# Reading the interface between a nanobody and a bacterial rhodanese

The starting design is a 124-residue nanobody (VHH) modelled against a largely helical patch on a rhodanese from a Flavobacteriaceae bacterium.

Target sequence: MDLDQDKWLKKFNHSKNSKIIDVRTPQEFQEFRIPNSVNVDFYDPQNFIKKITPLNKEAYYFLYCKSGVRSNNSCTIMKDMGFKNVYNLVGGISDWSGEVLK

Starting nanobody: DVQLVESGGGLVHPGGSLRLSCAASGRRISIYPMGWFRQAPGKDREFVAAISESGDSTYYADSVQGRFTISRDNDKNSVYLQMNSLKPEDTAVYYCAAGLHDRDLRKDSWYAYWGRGTQVTVSS

Modelled complex:
Amino acid sequence: MDLDQDKWLKKFNHSKNSKIIDVRTPQEFQEFRIPNSVNVDFYDPQNFIKKITPLNKEAYYFLYCKSGVRSNNSCTIMKDMGFKNVYNLVGGISDWSGEVLK
Amino acid sequence: DVQLVESGGGLVHPGGSLRLSCAASGRRISIYPMGWFRQAPGKDREFVAAISESGDSTYYADSVQGRFTISRDNDKNSVYLQMNSLKPEDTAVYYCAAGLHDRDLRKDSWYAYWGRGTQVTVSS
């Protein structure tokens, strides 16, 4: 489900058992990232599946990438895998006006 | 999870034909692009053919263009490789693979799920 950054962050803060997943490259993640995110690179598909498959499918996942495209594709795959609550950040970190860690 | 099982390999004389099948289980493959790769002894795994999730786009290695045809049947959760005019150079283990995105289907690193392979031997 696509959410603008205000709704995306609000829903994250009000969801129990929630996780922020940065699906950008490790290099992009190392430079700066949204706080409380874990990196699972969509462009490394074997590792992406390895990391995503064991996750609790009833929990809440908030995905982002640079522009929202990789994370939208990631959400589609996770929904196919049976994840119930998967939310995409529209505009990605490029349009993000919230806190960033370096 | 997606499991892929190849079948239809065997021994065939040059000029012959084989049809490989890749049966998927666990989940449907209808949203995944699919590919065939092959590996001969002592060589790197190489791209053979790929097909988009819709089936509208197909891609072939130059060495098999015009001889091999990839197809999919999403109702049977399966992918096929029709191999005609087989040559000794086609001898290899053939692997089915499923990708997550159709960005660069010729590259094996874009595929998340792999079968165990089926042996094809073309010998006089």
């Amino acid at each position: 489900m696509d959410l603008d950054q205000d709704k995306w962050l609000k829903k994250f803060n009000h969801s129990k058992n929630s996780k922020i997943i940065d699906v950008r490259t490790p290099q992009e993640f190392q430079e700066f990232r949204i706080p409380n995110s874990v990196n699972v690179d969509f462009y490394d598909p074997q590792n992406f599946i390895k990391k995503i498959t064991p996750l609790n499918k009833e929990a809440y996942y908030f995905l982002y990438c640079k522009s929202g495209v990789r994370s939208n594709n990631s959400c589609t795959i996770m929904k196919d895998m049976g994840f119930k609550n998967v939310y995409n950040l529209v505009g990605g970190i490029s349009d993000w006006s919230g806190e960033v860690l370096k | 999870d997606v499991q892929l099982v190849e079948s239809g390999g065997g021994l065939v004389h040059p000029g012959g034909s084989l049809r490989l099948s890749c049966a998927a289980s666990g989940r449907r493959i209808s949203i995944y692009p699919m590919g065939w790769f092959r590996q001969a002894p002592g060589k790197d795994r190489e791209f053979v053919a790929a097909i988009s999730e819709s089936g509208d786009s197909t891609y072939y290695a130059d060495s098999v263009q015009g001889r091999f045809t990839i197809s999919r049947d999403n109702d049977k959760n399966s992918v096929y490789l029709q191999m005609n005019s087989l040559k000794p150079e086609d001898t290899a283990v053939y692997y089915c693979a499923a990708g997550l995105h159709d960005r660069d289907l010729r590259k094996d690193s874009w595929y998340a799920y792999w079968g165990r392979g089926t042996q094809v031997t073309v010998s006089s």

The nanobody's CDR3 covers a hydrophobic surface, with L100 nestled among target F42, P45, F48, I49 and I77. Around it, binder H101 meets target F42 and N73, while binder R103, W110, Y111, A112 and Y113 line target Y43, P45, Q46 and I49. In CDR1, R27, I31 and Y32 gather around the target's acidic D80. Numbering is sequential along each chain and follows no antibody scheme.

Every structure here, and every gain, loss or lack of change, is a computational estimate rather than a measurement. Each trial is compared with the parent, the best design so far, and its mutations are kept only if they improve on it.

## Trial 1: E53K and H101M

What happens when E53K reverses a charge in CDR2 and H101M puts methionine in CDR3?

Predicted affinity is higher, and this design becomes the parent. Binder E53 has no stable partner, whereas K53 hydrogen-bonds to target N73. M101 gives up the histidine's hydrogen bond to N73 but still lies against target F42 and N73, and binder R27 adds packing against target D80. Lysine may take over the polar job while methionine suits the aromatic neighbor, though neither is tested alone.

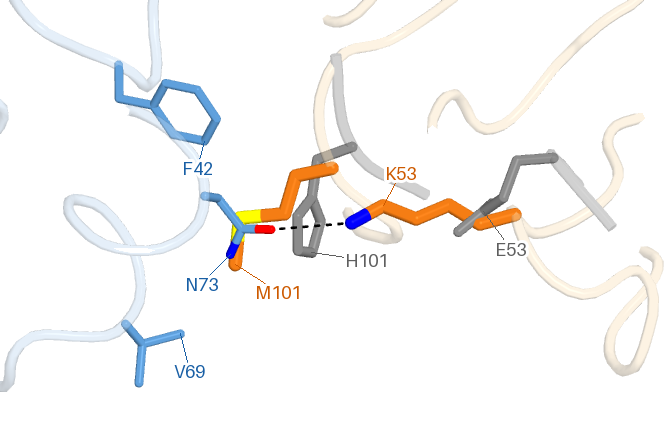
H101M and E53K near target F42, V69 and N73, with old side chains in gray, new ones in orange and target residues in blue. Dashes in these pictures mark polar contacts in a single prediction; the text counts only contacts that most of the models share.

## Trial 2: I31Y and Y113W

How does the nanobody respond to two larger aromatic side chains, I31Y and Y113W?

The pair is expected to hurt badly. In the parent, I31 rests on target D80 and Y113 on target I49. The variant cannot be placed reliably on the target, so there are no new contacts to show which mutation is responsible.

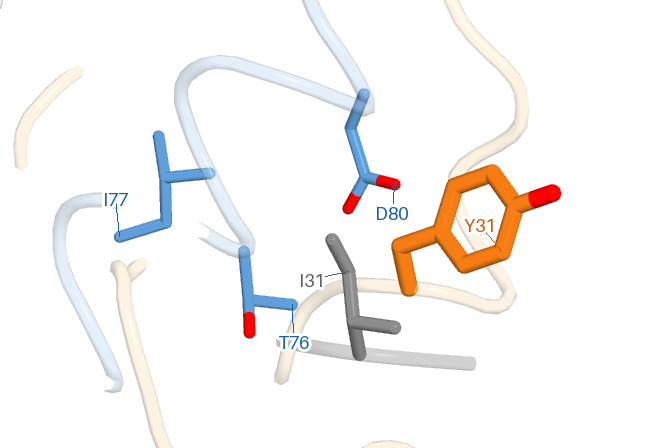
I31Y beside target T76, I77 and D80.

## Trial 3: I31Q and Y32E

What if I31Q and Y32E make CDR1 more polar?

Predicted affinity is much lower. The parent's I31 touches target D80, and its Y32 hydrogen-bonds to D80 while leaning on target I77. Glutamate would remove that ring and bring a negative charge near the aspartate. Repulsion is plausible, but no dependable bound structure emerges to support it.

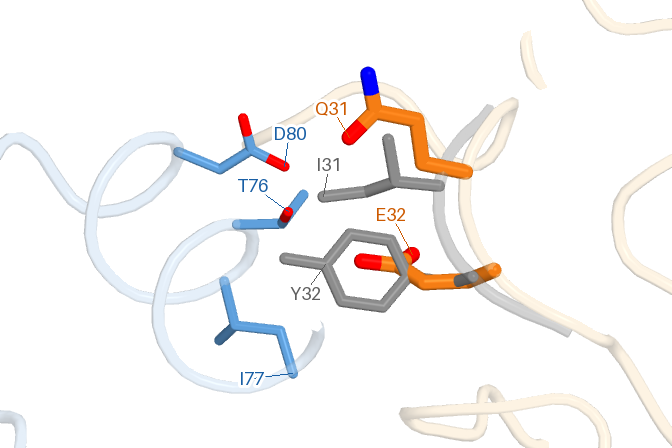
I31Q and Y32E with target T76, I77 and D80.

## Trial 4: I31V, Y111N and Y113G

What comes of shrinking three side chains with I31V, Y111N and Y113G?

The combination is computed to be strongly unfavorable, and its binding position is unresolved. In the parent, I31 meets target D80, Y111 makes a backbone hydrogen bond with target Q46, and Y113 covers target I49. Glycine has no side chain to cover I49, which may be part of the cost.

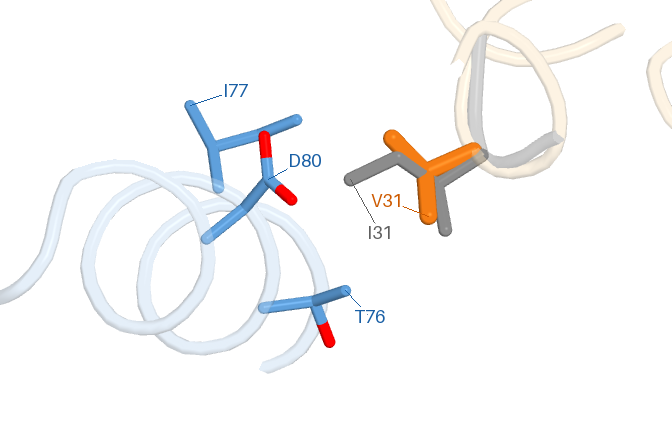
I31V overlaid on the parent's pose, near target T76, I77 and D80.

## Trial 5: I31L and Y111E

How does the conservative I31L fare alongside the acidic Y111E?

Together they are expected to hurt greatly. The parent's contacts, I31 with target D80 and Y111 with target Q46, cannot be followed because the variant's placement is uncertain. Although the Q46 hydrogen bond involves backbone, the tyrosine ring might help hold the loop in shape to make it.

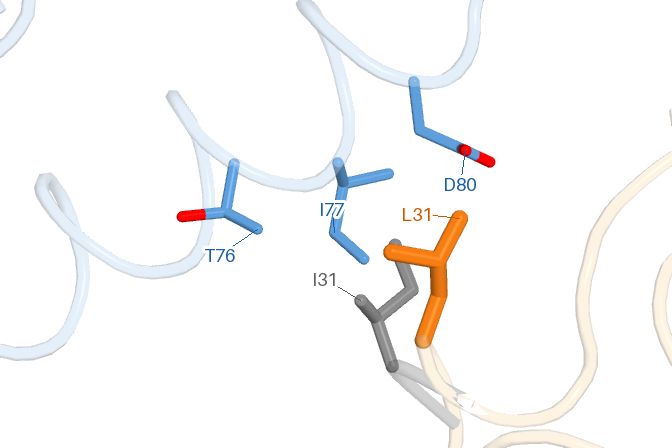
I31L superimposed on the parent's pose, with target T76, I77 and D80.

## Trial 6: Y32S, R103Y and Y111W

What follows when Y32S, R103Y and Y111W redistribute the aromatic rings?

Predicted affinity is far lower, with no trustworthy model of the complex. All three parent residues take part in hydrogen bonds: Y32 with target D80, R103 with target Y43 and Y111 with target Q46. Serine is probably too short to span target I77 and D80 as tyrosine does, but its share of the loss is unknown.

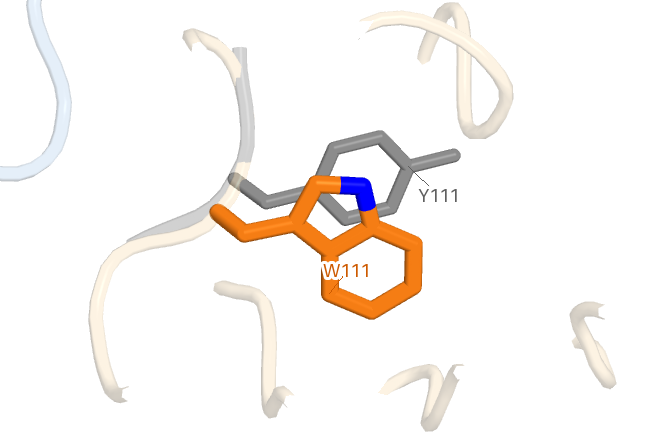
Y111W, with no target residue close enough to be drawn.

## Trial 7: R27K and L100M

Do the like-for-like swaps R27K and L100M make a difference?

They are computed to be unfavorable. K27 lies against target D80 and M81 but lacks the arginine's salt bridge to D80. M100 keeps the leucine's contacts with target F42, P45, F48 and I77 but loses I49. Elsewhere, binder I31 gains target T76 and binder Y32 leaves I77. Branched leucine may fill this hydrophobic site better, though R27K could also account for the decline.

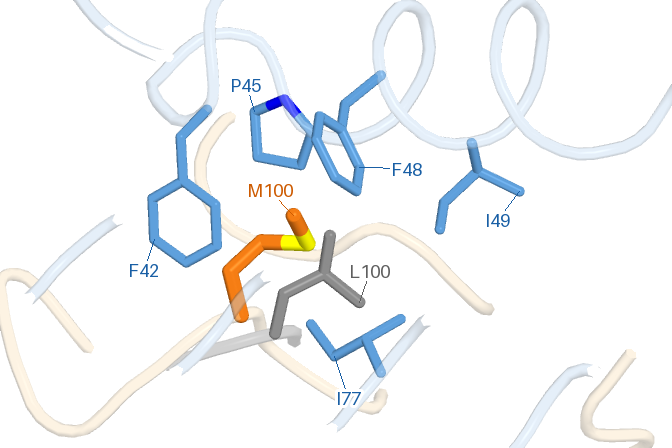
L100M among target F42, P45, F48, I49 and I77.

## Trial 8: I31L and Y32F

What if I31L is paired with Y32F, which removes a hydroxyl group?

Predicted affinity is lower. L31 touches target D80 as isoleucine does, but F32 loses both the hydrogen bond to D80 and the packing on target I77. Binder K53 and M101 also let go of target N73. This suggests that the hydroxyl helps seat the whole ring.

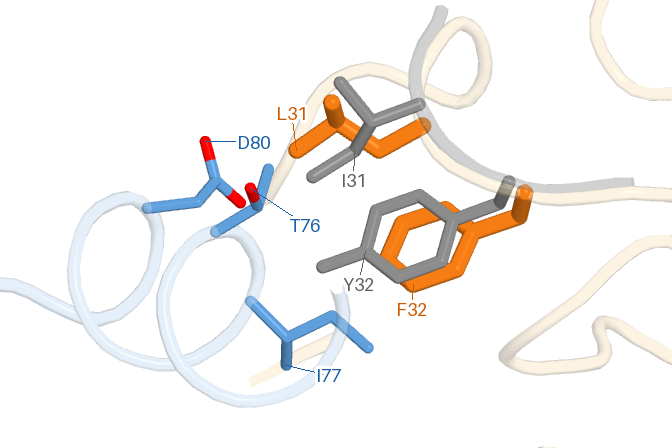
I31L and Y32F next to target T76, I77 and D80.

## Trial 9: Y32T and S109T

How do two threonines, Y32T and S109T, affect the design?

They are expected to hurt severely. Binder position 109 only grazes target P45 with either side chain, whereas T32 loses the tyrosine's hold on target I77 and D80. Binder R27 stops packing against D80, and binder K53 and M101 lose target N73. Y32T is the likelier cause, since the local contacts change there.

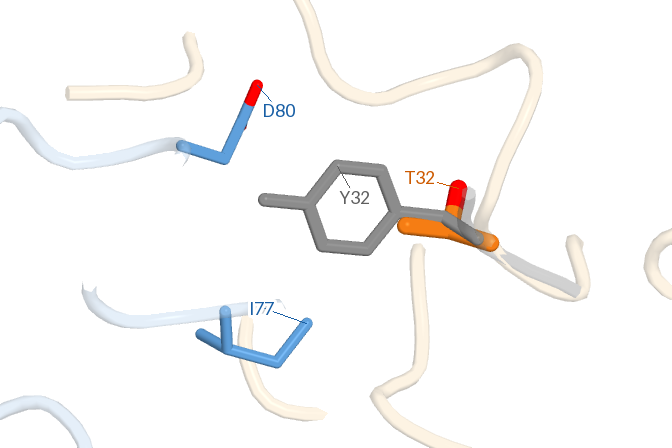
Y32T with target I77 and D80.

## Trial 10: P33G, M101S and W110K

What is the effect of combining P33G in CDR1 with M101S and W110K in CDR3?

The set is computed to be very unfavorable. S101 keeps target F42 but loses N73, as does binder K53. K110 trades the tryptophan's packing on target Y43 and P45 for a hydrogen bond to the Y43 backbone. Binder position 33 has no lasting contact either way, while I31 gains target T76. Reduced hydrophobic cover and a looser CDR1 could both contribute.

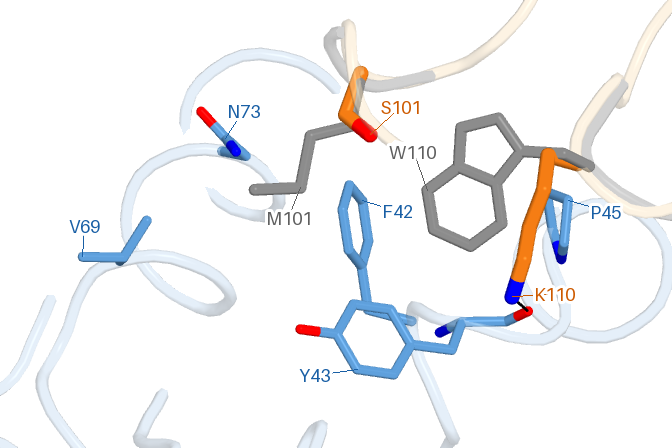
M101S and W110K near target F42, Y43, P45 and N73.

## Trial 11: Y32N, R103K and Y111R

Where do Y32N, R103K and Y111R take the design?

Predicted affinity is much lower. These mutations alter the parent's partners for target I77 and D80, Y43, and Q46, respectively. Replacing two tyrosines with polar side chains may unsettle both loops, but the bound arrangement is too uncertain to tell.

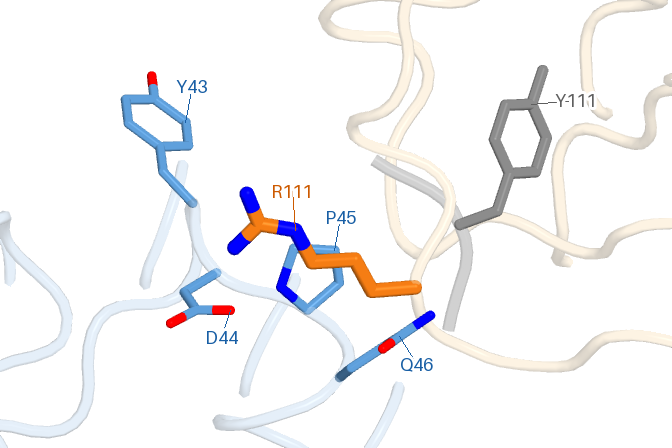
Y111R laid onto the parent's pose, beside target Y43, D44, P45 and Q46.

## Trial 12: K53Y and Y113D

What happens when K53Y adds a tyrosine and Y113D takes one away?

The pair is expected to hurt a great deal. Y53 lacks the lysine's hydrogen bond to target N73, and D113 only brushes target I49, a nonpolar side chain poorly matched to a carboxylate. Binder M101 gains target Y43, but binder R27 loses its salt bridge and packing with target D80, and binder Y32 leaves target I77. Such scattered changes suggest a shift across the interface.

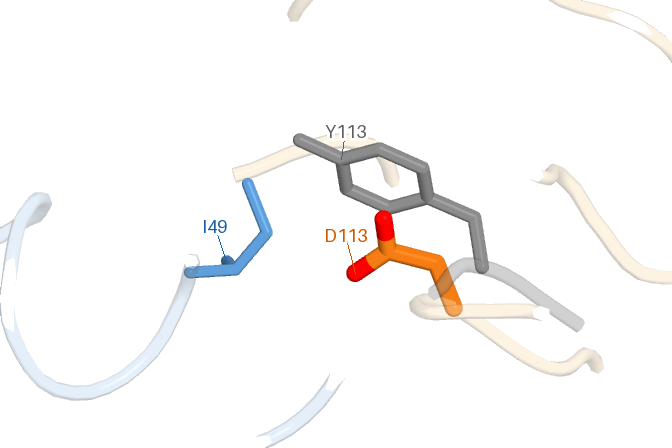
Y113D beside target I49.

## Trial 13: K53E, M101G and W110K

How does the reversion K53E fare with M101G and W110K?

It is a combination computed to be strongly unfavorable. E53 loses the hydrogen bond to target N73, and G101 loses N73 and scarcely reaches target F42. K110 again bonds to the backbone of target Y43 instead of covering Y43 and P45. As in trial 10, that bond seems insufficient to offset the lost contacts.

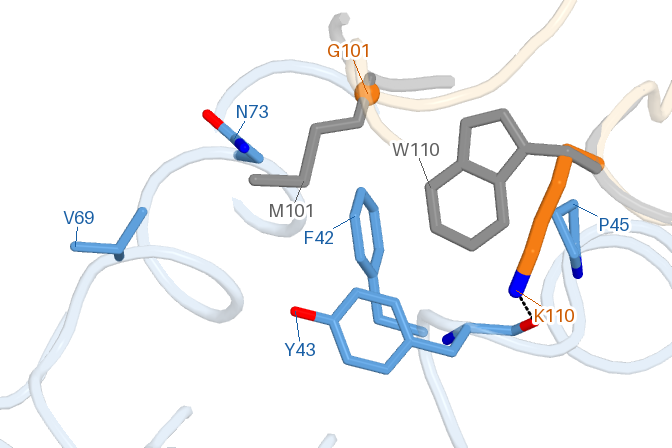
W110K and M101G with target F42, Y43, P45 and N73.

## Trial 14: R28N, I29F and I31Y

What does reworking CDR1 with R28N, I29F and I31Y do?

It is expected to help, and all three mutations enter the parent. N28 makes a backbone hydrogen bond with target D80, where arginine has no regular contact. Y31 extends the isoleucine's D80 contact to target T76, and binder Y32 adds packing on D80. Position 29 has no steady partner before or after. A closer fit around D80 is a plausible explanation. I31Y also appears in trial 2, so that loss probably reflects Y113W or the different CDR1 surroundings.

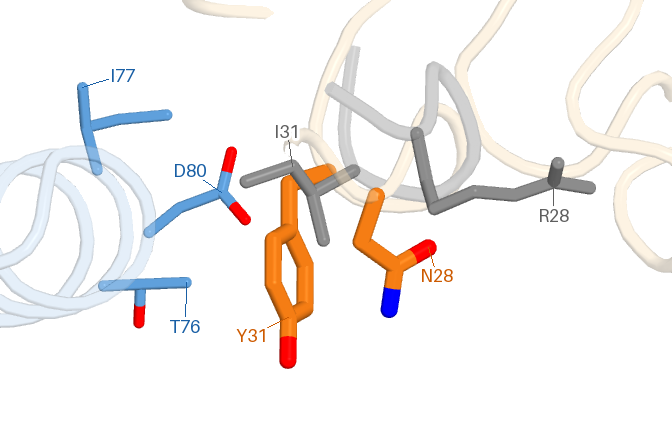
I31Y and R28N near target T76, I77 and D80.

## Trial 15: M34I, D108E and W110M

What results from M34I in CDR1 together with D108E and W110M in CDR3?

Predicted affinity is higher, making this the new parent. The contacts do not explain why. Binder position 34 has no persistent target contact with either residue, E108 only skims target Q46 where aspartate makes a backbone hydrogen bond, and M110 keeps target P45 but loses Y43.

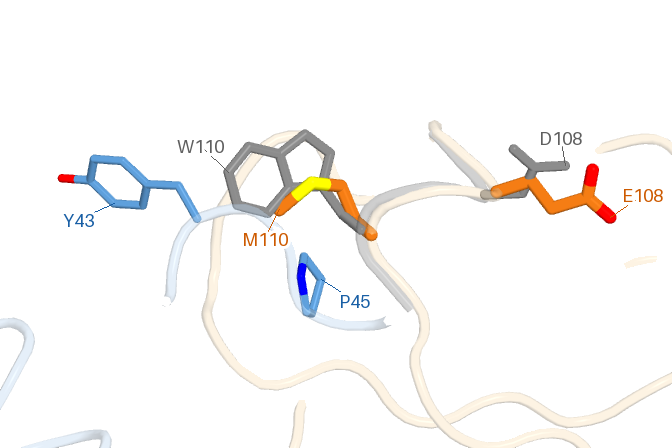
W110M and D108E beside target Y43 and P45.

## Trial 16: Y31S, M110W and Y113M

What if tryptophan returns through M110W while Y31S and Y113M replace two tyrosines?

The trio is expected to hurt substantially, and no reliable binding geometry is found. In the parent, Y31 covers target T76 and D80, M110 target P45, and Y113 target I49. Earlier parents accommodate W110, so the missing tyrosines are the stronger suspects.

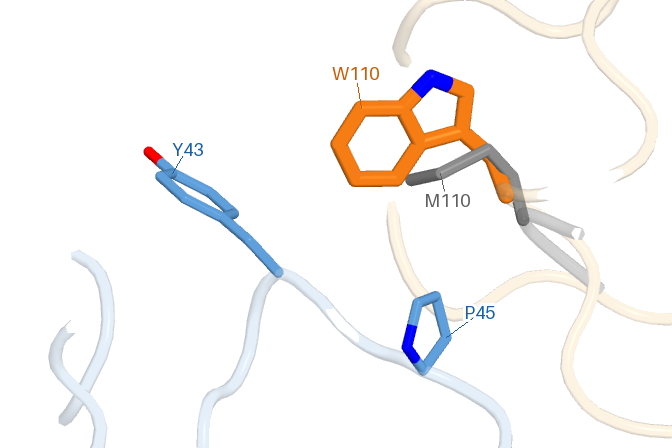
M110W with target Y43 and P45.

## Trial 17: R27W, Y32K and S109T

How does the design respond when R27W and Y32K relocate a positive charge, with S109T alongside?

Predicted affinity is far lower. K32 keeps target I77 and replaces the tyrosine's hydrogen bond and packing at target D80 with a salt bridge. However, W27 loses the arginine's contacts with target D80 and M81, and binder N28 loses its backbone hydrogen bond to D80. T109, like serine, only grazes target P45 and Q46. One charge pair apparently cannot make up for the wider CDR1 network.

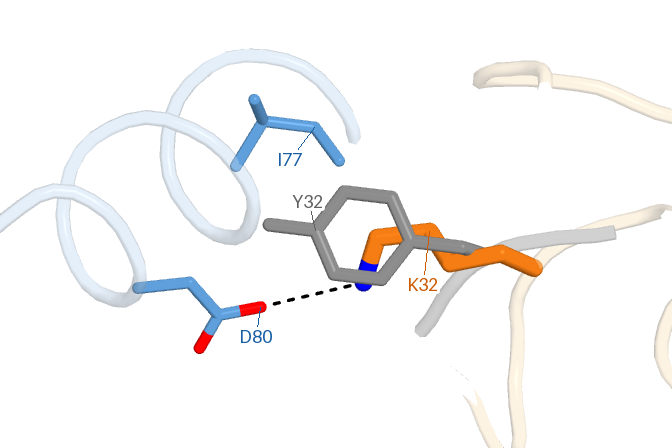
Y32K next to target I77 and D80.

## The resulting nanobody

The best design comes from trial 15. It carries R28N, I29F, I31Y, M34I, E53K, H101M, D108E and W110M, and its predicted affinity is much higher than the starting design's, with a confidently modelled interface.

Final sequence: DVQLVESGGGLVHPGGSLRLSCAASGRNFSYYPIGWFRQAPGKDREFVAAISKSGDSTYYADSVQGRFTISRDNDKNSVYLQMNSLKPEDTAVYYCAAGLMDRDLRKESMYAYWGRGTQVTVSS

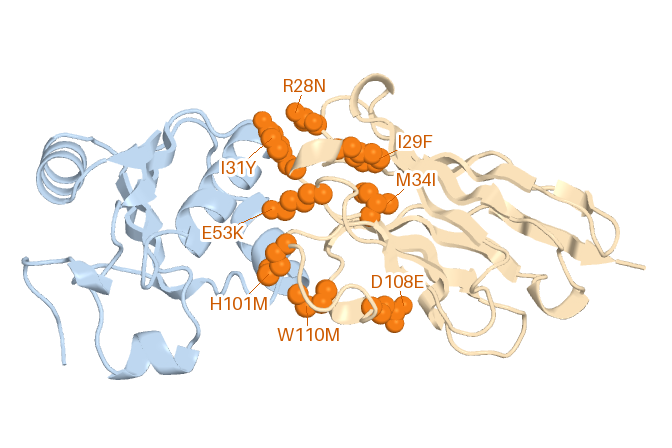
The whole final complex, with the target in pale blue, the binder in pale orange and side chains that differ from the start as orange spheres.

## What this target wants from a binder

The predictions favor hydrophobic cover over target F42, P45, F48, I49 and I77. Binder L100 is central, flanked by M101 on target F42 and Y43, M110 on P45, A112 on P45 and I49, and Y113 on I49. At the edge, binder R103 meets target Y43 and Y111 makes a backbone hydrogen bond with target Q46.

They also favor a CDR1 that surrounds target D80. Binder Y32 supplies a ring and a hydrogen bond, Y31 reaches across to target T76, N28 adds a backbone hydrogen bond, and R27 lies along D80 and target M81. The earlier R27 salt bridge and K53 hydrogen bond are absent from the final interface, so neither appears essential.

The predictions argue against replacing binder R27, Y32, L100, Y111 or Y113, and against pairing a small residue at 101 with lysine at 110. Because every trial changes several residues, these preferences are inferred from combinations, with the most consistent support for keeping the tyrosines at 32, 111 and 113.